# Minibinder mutations against a bacterial DUF4254 domain-containing protein

Target sequence: MLSATEIVALQDQLTKDWHERPAAALDGLPPLAGAENPVDKAREDWLQTVARLHRANFDLWHIEDEARAPGASDTEIAAVKRRIDRTNQLRNDLIEKLDAMLLAWLEAQRLLNLAAPLNSEPPGMIIDRLSILALKIYHTSEEAGRTDAPPGHGTRNQERLAILEEQRASLAGCLDALWREIMNGKRRFKVYHQLKMYNDPSLNPAIYGKTVAGRDQ

Starting minibinder: PRDSYADALMRELDRLEARLDSATGESSEEASFFRRIISRQRRGVKGGNPDNLAMFIFILALFMAAFLESQ

Here is the predicted structure of the unmutated complex.
Amino acid sequence: MLSATEIVALQDQLTKDWHERPAAALDGLPPLAGAENPVDKAREDWLQTVARLHRANFDLWHIEDEARAPGASDTEIAAVKRRIDRTNQLRNDLIEKLDAMLLAWLEAQRLLNLAAPLNSEPPGMIIDRLSILALKIYHTSEEAGRTDAPPGHGTRNQERLAILEEQRASLAGCLDALWREIMNGKRRFKVYHQLKMYNDPSLNPAIYGKTVAGRDQ
Amino acid sequence: PRDSYADALMRELDRLEARLDSATGESSEEASFFRRIISRQRRGVKGGNPDNLAMFIFILALFMAAFLESQ
């Protein structure tokens, strides 16, 4: 696995690049030109999945600012909510893809000890939380450096930044430890499929309730 | 056919084993663990069903890199 340090470094670099060069920003990493080695193509698929997950979180972070803009119409707000729903679906799919890739390998290597306790968070969900922390750290660092802020704002945000960096370091350590425990047969994980009830019309009371309750009108 | 998909996978496994041998010497339990997995991948390639083996070899490379960086 890329070490948690390498994942964090990639997420930080992409966060910086996408803010500094938004016109050149991509939905993940650029493709490897001439990647003909099948293992290099597999590496690209892994790295693109990590990068696309981070992009989904980056987009979600910035989409909410559009919904809060003064003067946004009901039509604009509804469009933003649909983008949030689509982006969250993509985010969940990418988390599951990371976990499925890793689980398939562990199963093929006979490294899953079914008697071992489940870890509450699979690696893909931990990578997702690291992605969100990278965004929090970046934006808190911006606030800590703001020169047009009230007195004490910089100090408060430096204190928040230190907390966030410690939380990320601890979570990164948990990811690396999880892999060691899995390889030693002391832990396992499973894919938790995201079954989003709000996007299934058969499970949405606002939709089927109207069909049942309102058609007689 | 050209340089086969299986030949490319075998070359990557050769590279991983060489990297492992140069970094760890022969007596490490972790090195023995990775050698066993490399051997399993070689048998999968030679057994003629290499589907998903590129991904499996990449994931093996990831775990080896994390191990070697911790040395």

Nothing here was measured in a lab: a computer model predicted every structure and judged the effect of every mutation.

## Contacts near target Trp46, Gln109 and Met1

Round 1 tested Phe58Arg in binder helix 3, where the phenylalanine lay against target Ala42, Arg43 and Trp46. The variant ranked far below the starting design, and the model could not place it reliably. Arginine probably suited this spot poorly, replacing a greasy ring with a positive charge beside target Arg43.

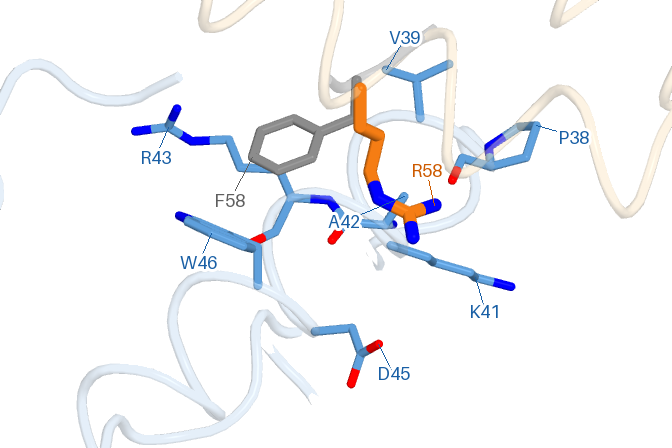
Phe58Arg overlaid on the starting pose near target Ala42, Arg43 and Trp46, with the old side chain gray, the new one orange and target residues blue. These views use one predicted model apiece and draw its polar contacts as dashes; the discussion ignores those that don't recur across predictions.

Round 2 made Arg40Pro in binder helix 2. The arginine had hydrogen-bonded to target Gln109, including its backbone. The predicted effect was strongly negative, with no dependable binding arrangement. Proline cannot donate hydrogen bonds and tends to break helices, and either could explain the drop.

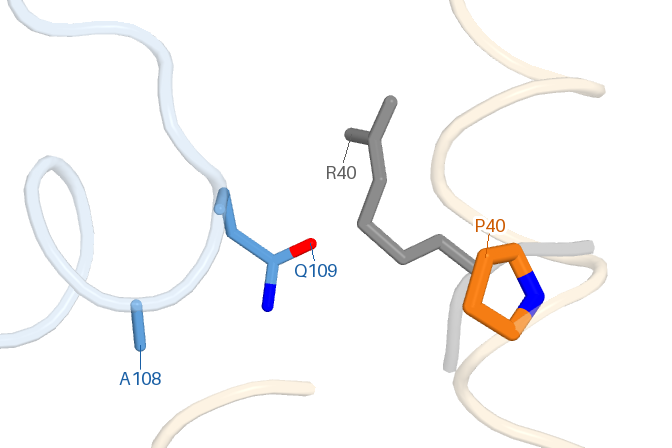
Arg40Pro beside target Ala108 and Gln109.

In round 3, Ala66Leu changed a helix 3 residue that only grazed target Met1. The modelled interaction got stronger, and this design became the current lead. Leucine reached target Trp179, probably covering hydrophobic surface that alanine left open. Binder Ile59, Leu60 and Phe63 also gained contacts, although binder Gln41 lost its hydrogen bond to target Gln109.

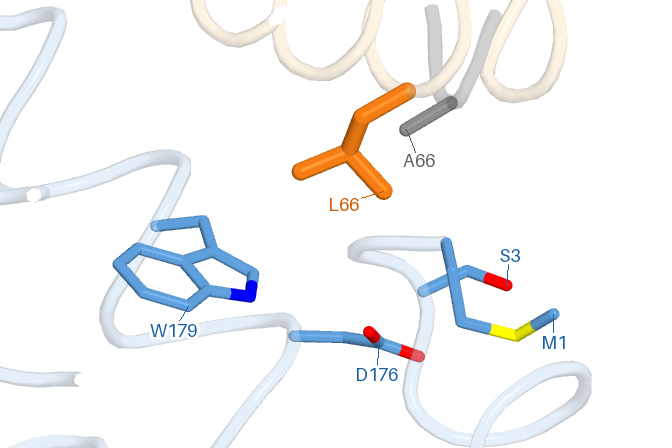
Ala66Leu among target Met1, Ser3, Asp176 and Trp179.

## The face around target Trp105 and Met183

Phe33Asn, in round 4, replaced a helix 2 ring resting on target Leu111 and Met183. It ranked about level with the current lead and was not kept. Asparagine only brushed target Met183, suggesting that the ring had contributed little overall.

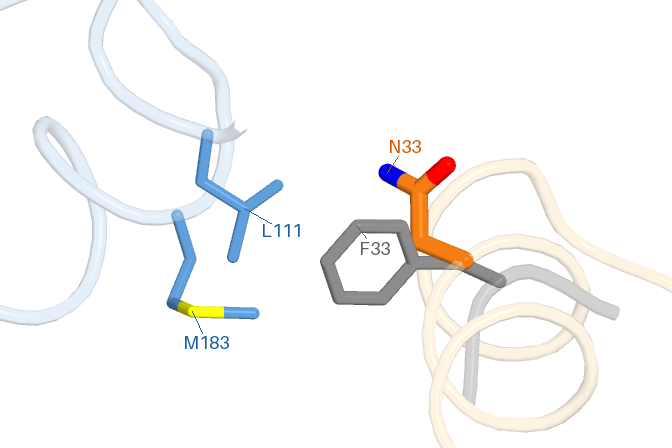
Phe33Asn near target Leu111 and Met183.

Round 5 combined Ile37Gly in helix 2 with Leu60Val in helix 3. Both original residues touched target Trp105, and the isoleucine also met target Gln109. The pair was far less likely to bind, by the model, which found no convincing placement. Both mutations removed hydrophobic bulk beside the tryptophan, and glycine can loosen a helix, but their effects could not be separated.

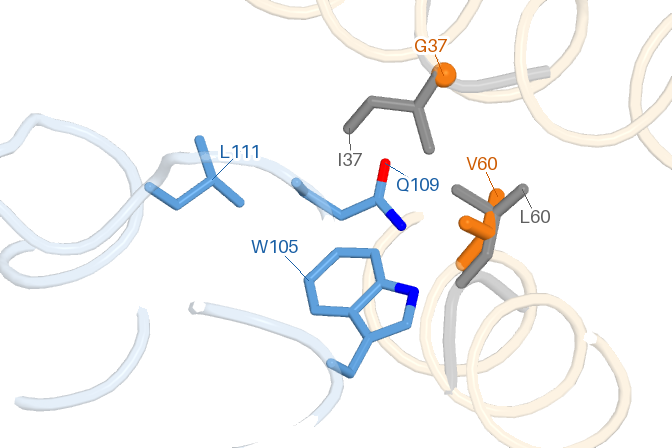
Ile37Gly and Leu60Val overlaid on the earlier pose, with target Trp105, Gln109 and Leu111.

Round 6 paired Leu9Ile with Phe63Glu. The helix 1 leucine sat on target Pro38, while the helix 3 phenylalanine contacted target Leu2, Trp105, Trp179 and Met183. The design ranked much lower, and its position on the target was uncertain. A negative charge in that hydrophobic cluster was the likelier cause, though neither mutation was tested alone.

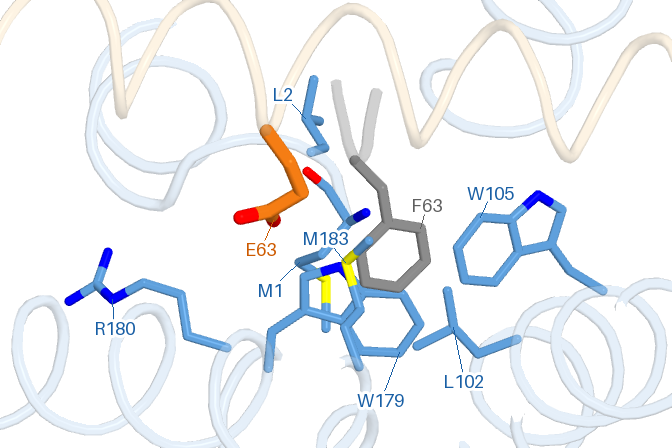
Phe63Glu among target Leu2, Trp105, Trp179 and Met183.

Round 7 introduced Met55Trp in helix 3, where methionine touched target Ala42, Asp45 and Met101. This was predicted to weaken binding. Tryptophan contacted target Trp46 and Met101 and hydrogen-bonded to the latter's backbone. Binder Phe63 gained a contact, but binder Phe56 lost target Ala104 and binder Ile59 lost target Met101, so the rigid ring may have disturbed its neighbours' fit.

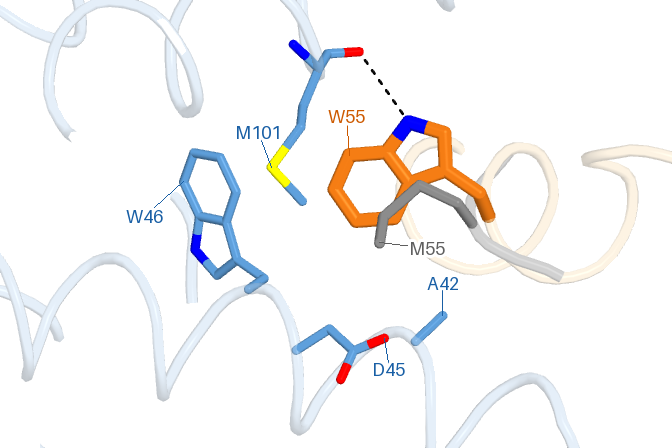
Met55Trp with target Ala42, Asp45, Trp46 and Met101.

Round 8 tried Phe33Leu, again replacing the ring on target Leu111 and Met183. The predicted effect was positive, making this the current lead. Leucine kept only the contact with target Leu111, so the contacts did not explain the gain. Since asparagine had been neutral, a compact, helix-friendly hydrophobic residue may simply fit best here.

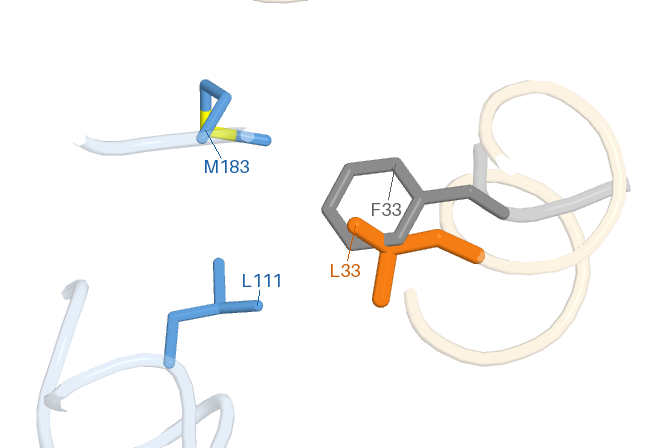
Phe33Leu next to target Leu111 and Met183.

## The Gln109 edge and the target's N-terminus

In round 9, Gln41Asn shortened a helix 2 side chain in marginal contact with target Trp105 and Gln109. The ranking hardly moved, and the current lead stayed. Asparagine formed a hydrogen bond to target Gln109, which apparently added little by itself.

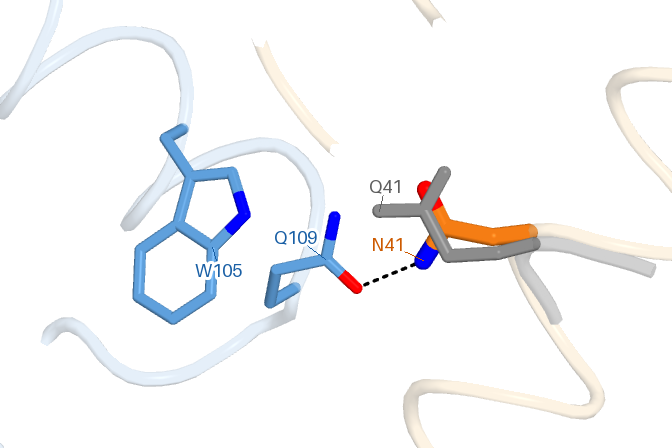
Gln41Asn near target Trp105 and Gln109.

Round 10 repeated Gln41Asn alongside Leu62Met, at a helix 3 position lying against target Met1 and Leu2. The design was more likely to bind, by the model, and both mutations entered the current lead. Asn41 again bonded to target Gln109. Met62 kept the leucine's partners and added target Trp46, while binder Phe67 gained target Met183. Because Gln41Asn alone had been neutral, methionine's longer, flexible reach probably made the difference, though it was never tested separately.

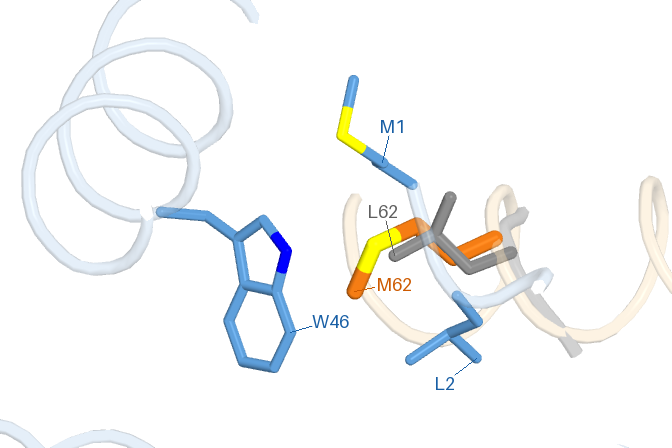
Leu62Met with target Met1, Leu2 and Trp46.

Round 11 tested Leu66Val, where leucine now touched target Ser3 and Trp179. The modelled interaction got weaker. Valine contacted target Leu2 and Trp179, and binder Phe67 lost target Met183. Shorter than leucine and less suited to a helix, valine probably filled the site less well.

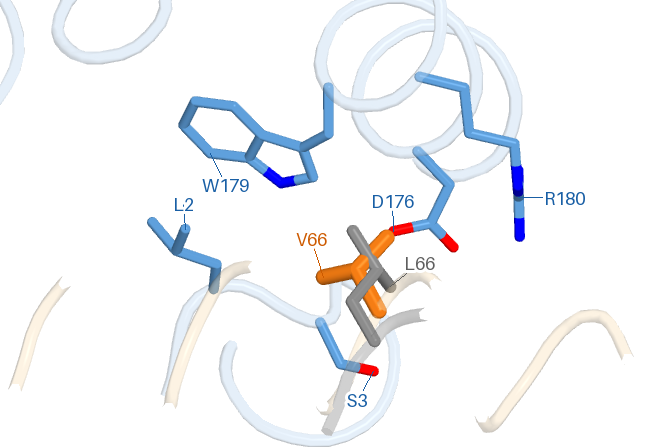
Leu66Val among target Leu2, Ser3 and Trp179.

Phe56Tyr followed in round 12. This helix 3 residue lay against target Ala104, Trp105 and Ala108, with a backbone hydrogen bond to the tryptophan. Predicted binding was essentially unchanged, and the mutation was not adopted. Tyrosine preserved all those interactions, and its hydroxyl seemed to be tolerated without adding anything.

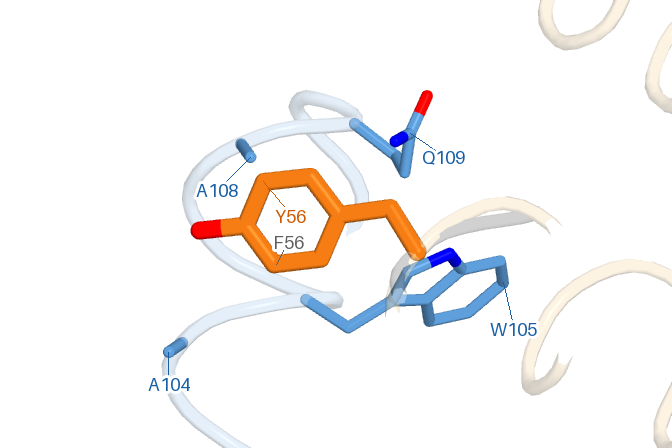
Phe56Tyr against target Ala104, Trp105 and Ala108.

Round 13 combined Ala65Ser, at a helix 3 position without a consistent target partner, and Leu66Val, at the contact with target Ser3 and Trp179. The pair ranked below the current lead. Ser65 found no partner either, and Val66 touched only target Leu2. Valine's earlier result made it the likely cause.

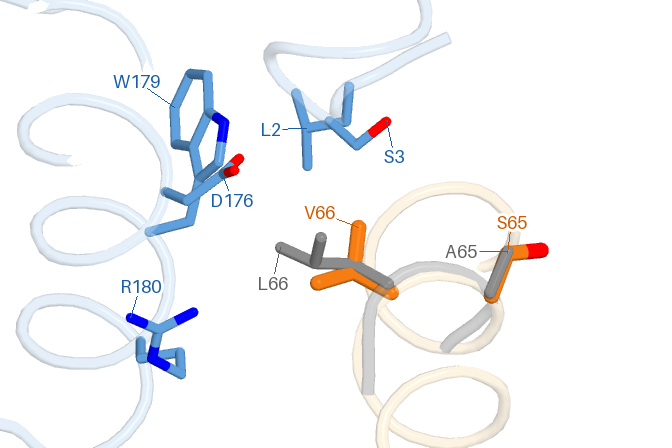
Leu66Val and Ala65Ser, with target Leu2, Ser3 and Trp179.

## Outer positions and the helix 3 face

Round 14 reversed a charge in binder helix 2 with Lys46Glu. The lysine had made no lasting contact with the target. The predicted effect was neutral, so lysine stayed. Glutamate also remained clear of the target, which probably explained why the charge mattered so little.

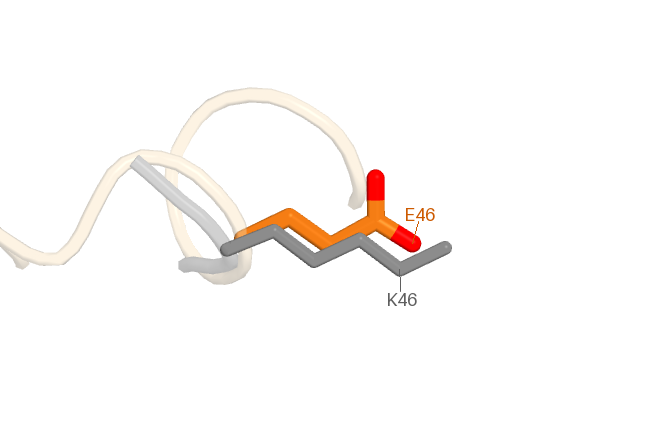
Lys46Glu, with no target residue close enough to be drawn.

Round 15 made Ile59Tyr in helix 3, where isoleucine rested on target Trp105. This was predicted to weaken binding sharply. Tyrosine touched target Trp46, Met101, Leu102 and Trp105, but binder Ile37 shifted from target Trp105 to Leu111, and binder Phe67 lost target Met183. Despite its extra contacts, the ring with its polar tip was probably too large for this hydrophobic pocket.

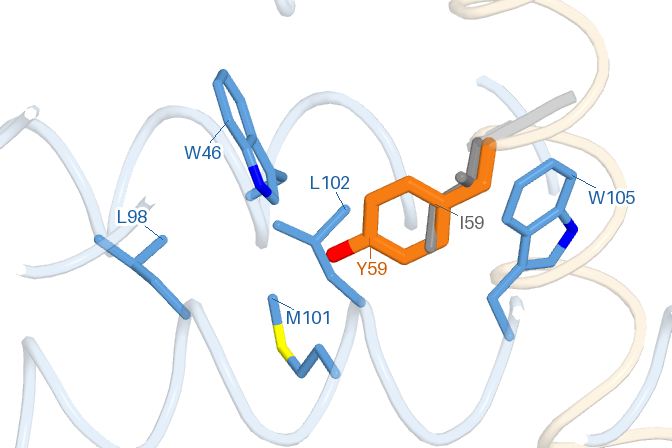
Ile59Tyr among target Trp46, Met101, Leu102 and Trp105.

Round 16 joined Ile37Val with Leu66Val. The isoleucine had contacted target Trp105 and Gln109, and the leucine target Ser3 and Trp179. The predicted effect was negative. Each valine lost its tryptophan partner, consistent with insufficient reach. Leu66Val had already ranked lower alone, so the cost of Ile37Val remained unclear.

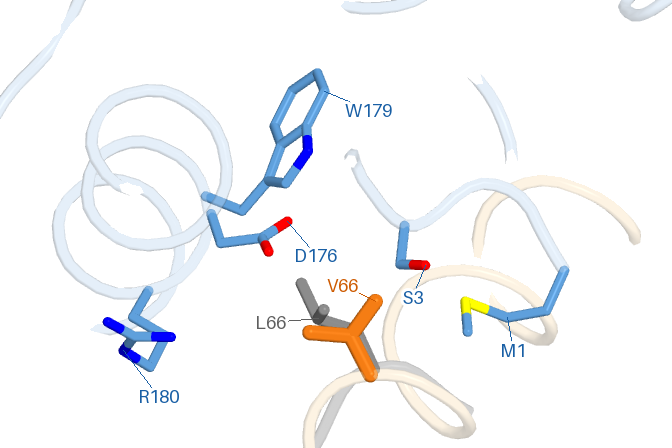
Leu66Val near target Met1, Ser3 and Trp179.

In round 17, Ser4Ala changed a binder loop residue with no regular target contact, while Leu66Val replaced the leucine on target Ser3 and Trp179. The model judged the design less likely to bind. Ala4 stayed off the target, and Val66 kept both partners, but binder Phe67 lost target Met183. As before, valine probably fitted less well, even with the same partners.

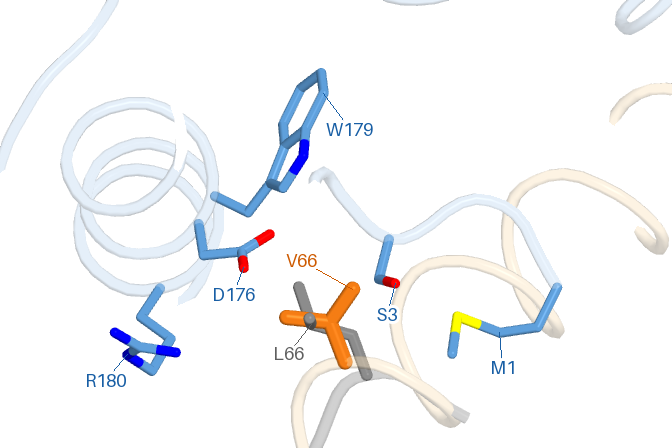
Leu66Val with target Ser3, Asp176, Trp179 and Arg180.

Round 18 paired Ile59Arg and Phe67Tyr in helix 3. The isoleucine had touched target Trp105, and the phenylalanine target Arg180 and Met183. The modelled interaction got much weaker, and no trustworthy complex emerged. A long, charged side chain in the pocket that had disfavored tyrosine was the likelier cause, although Phe67Tyr may have contributed.

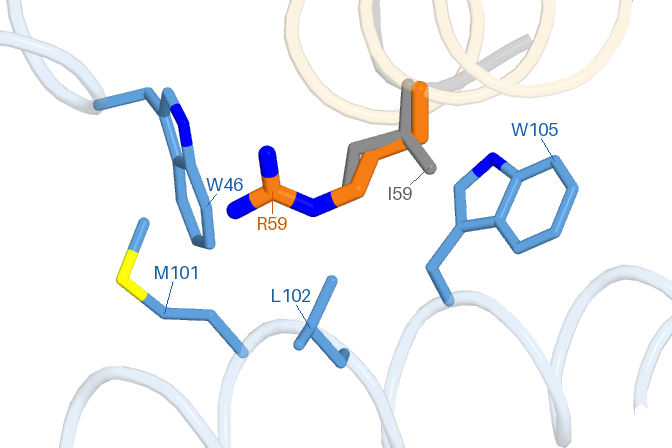
Ile59Arg among target Trp46, Met101, Leu102 and Trp105.

## The interface as a whole

The best design came from round 10 and carried Phe33Leu, Gln41Asn, Leu62Met and Ala66Leu. It ranked far above the start, with a confidently predicted interface.

Final minibinder: PRDSYADALMRELDRLEARLDSATGESSEEASLFRRIISRNRRGVKGGNPDNLAMFIFILAMFMALFLESQ

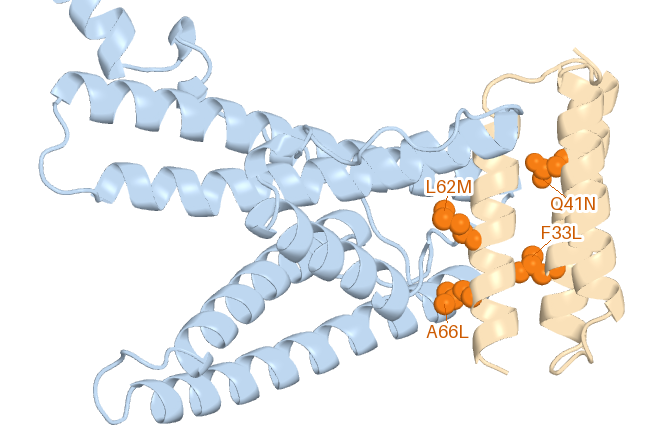
The final complex, with the target pale blue, the binder pale orange and side chains differing from the start as orange spheres.

The predictions favored a closely fitted hydrophobic face on binder helix 3. That meant Phe58 against target Ala42, Arg43 and Trp46, Ile59 on target Trp105, and Phe63 among target Leu2, Trp105, Trp179 and Met183. Flexible methionines suited binder positions 55 and 62, and position 56 accepted phenylalanine or tyrosine. At position 66, leucine beside target Trp179 was preferred to alanine or valine.

On binder helix 2, the model favored leucine at position 33 near target Leu111, and Arg40 for hydrogen bonding to target Gln109. Position 41 took either amide. Binder Ile37 and Leu60 appeared worth keeping against target Trp105, though they were only changed in combinations. Helix 1 rested on target Pro38 and Val39 but was barely explored.

The predictions argued against charges on the hydrophobic face, bulky rings at binder positions 55 and 59, and proline at position 40. An extra contact or hydrogen bond did not reliably improve predicted binding, especially when nearby residues lost their own.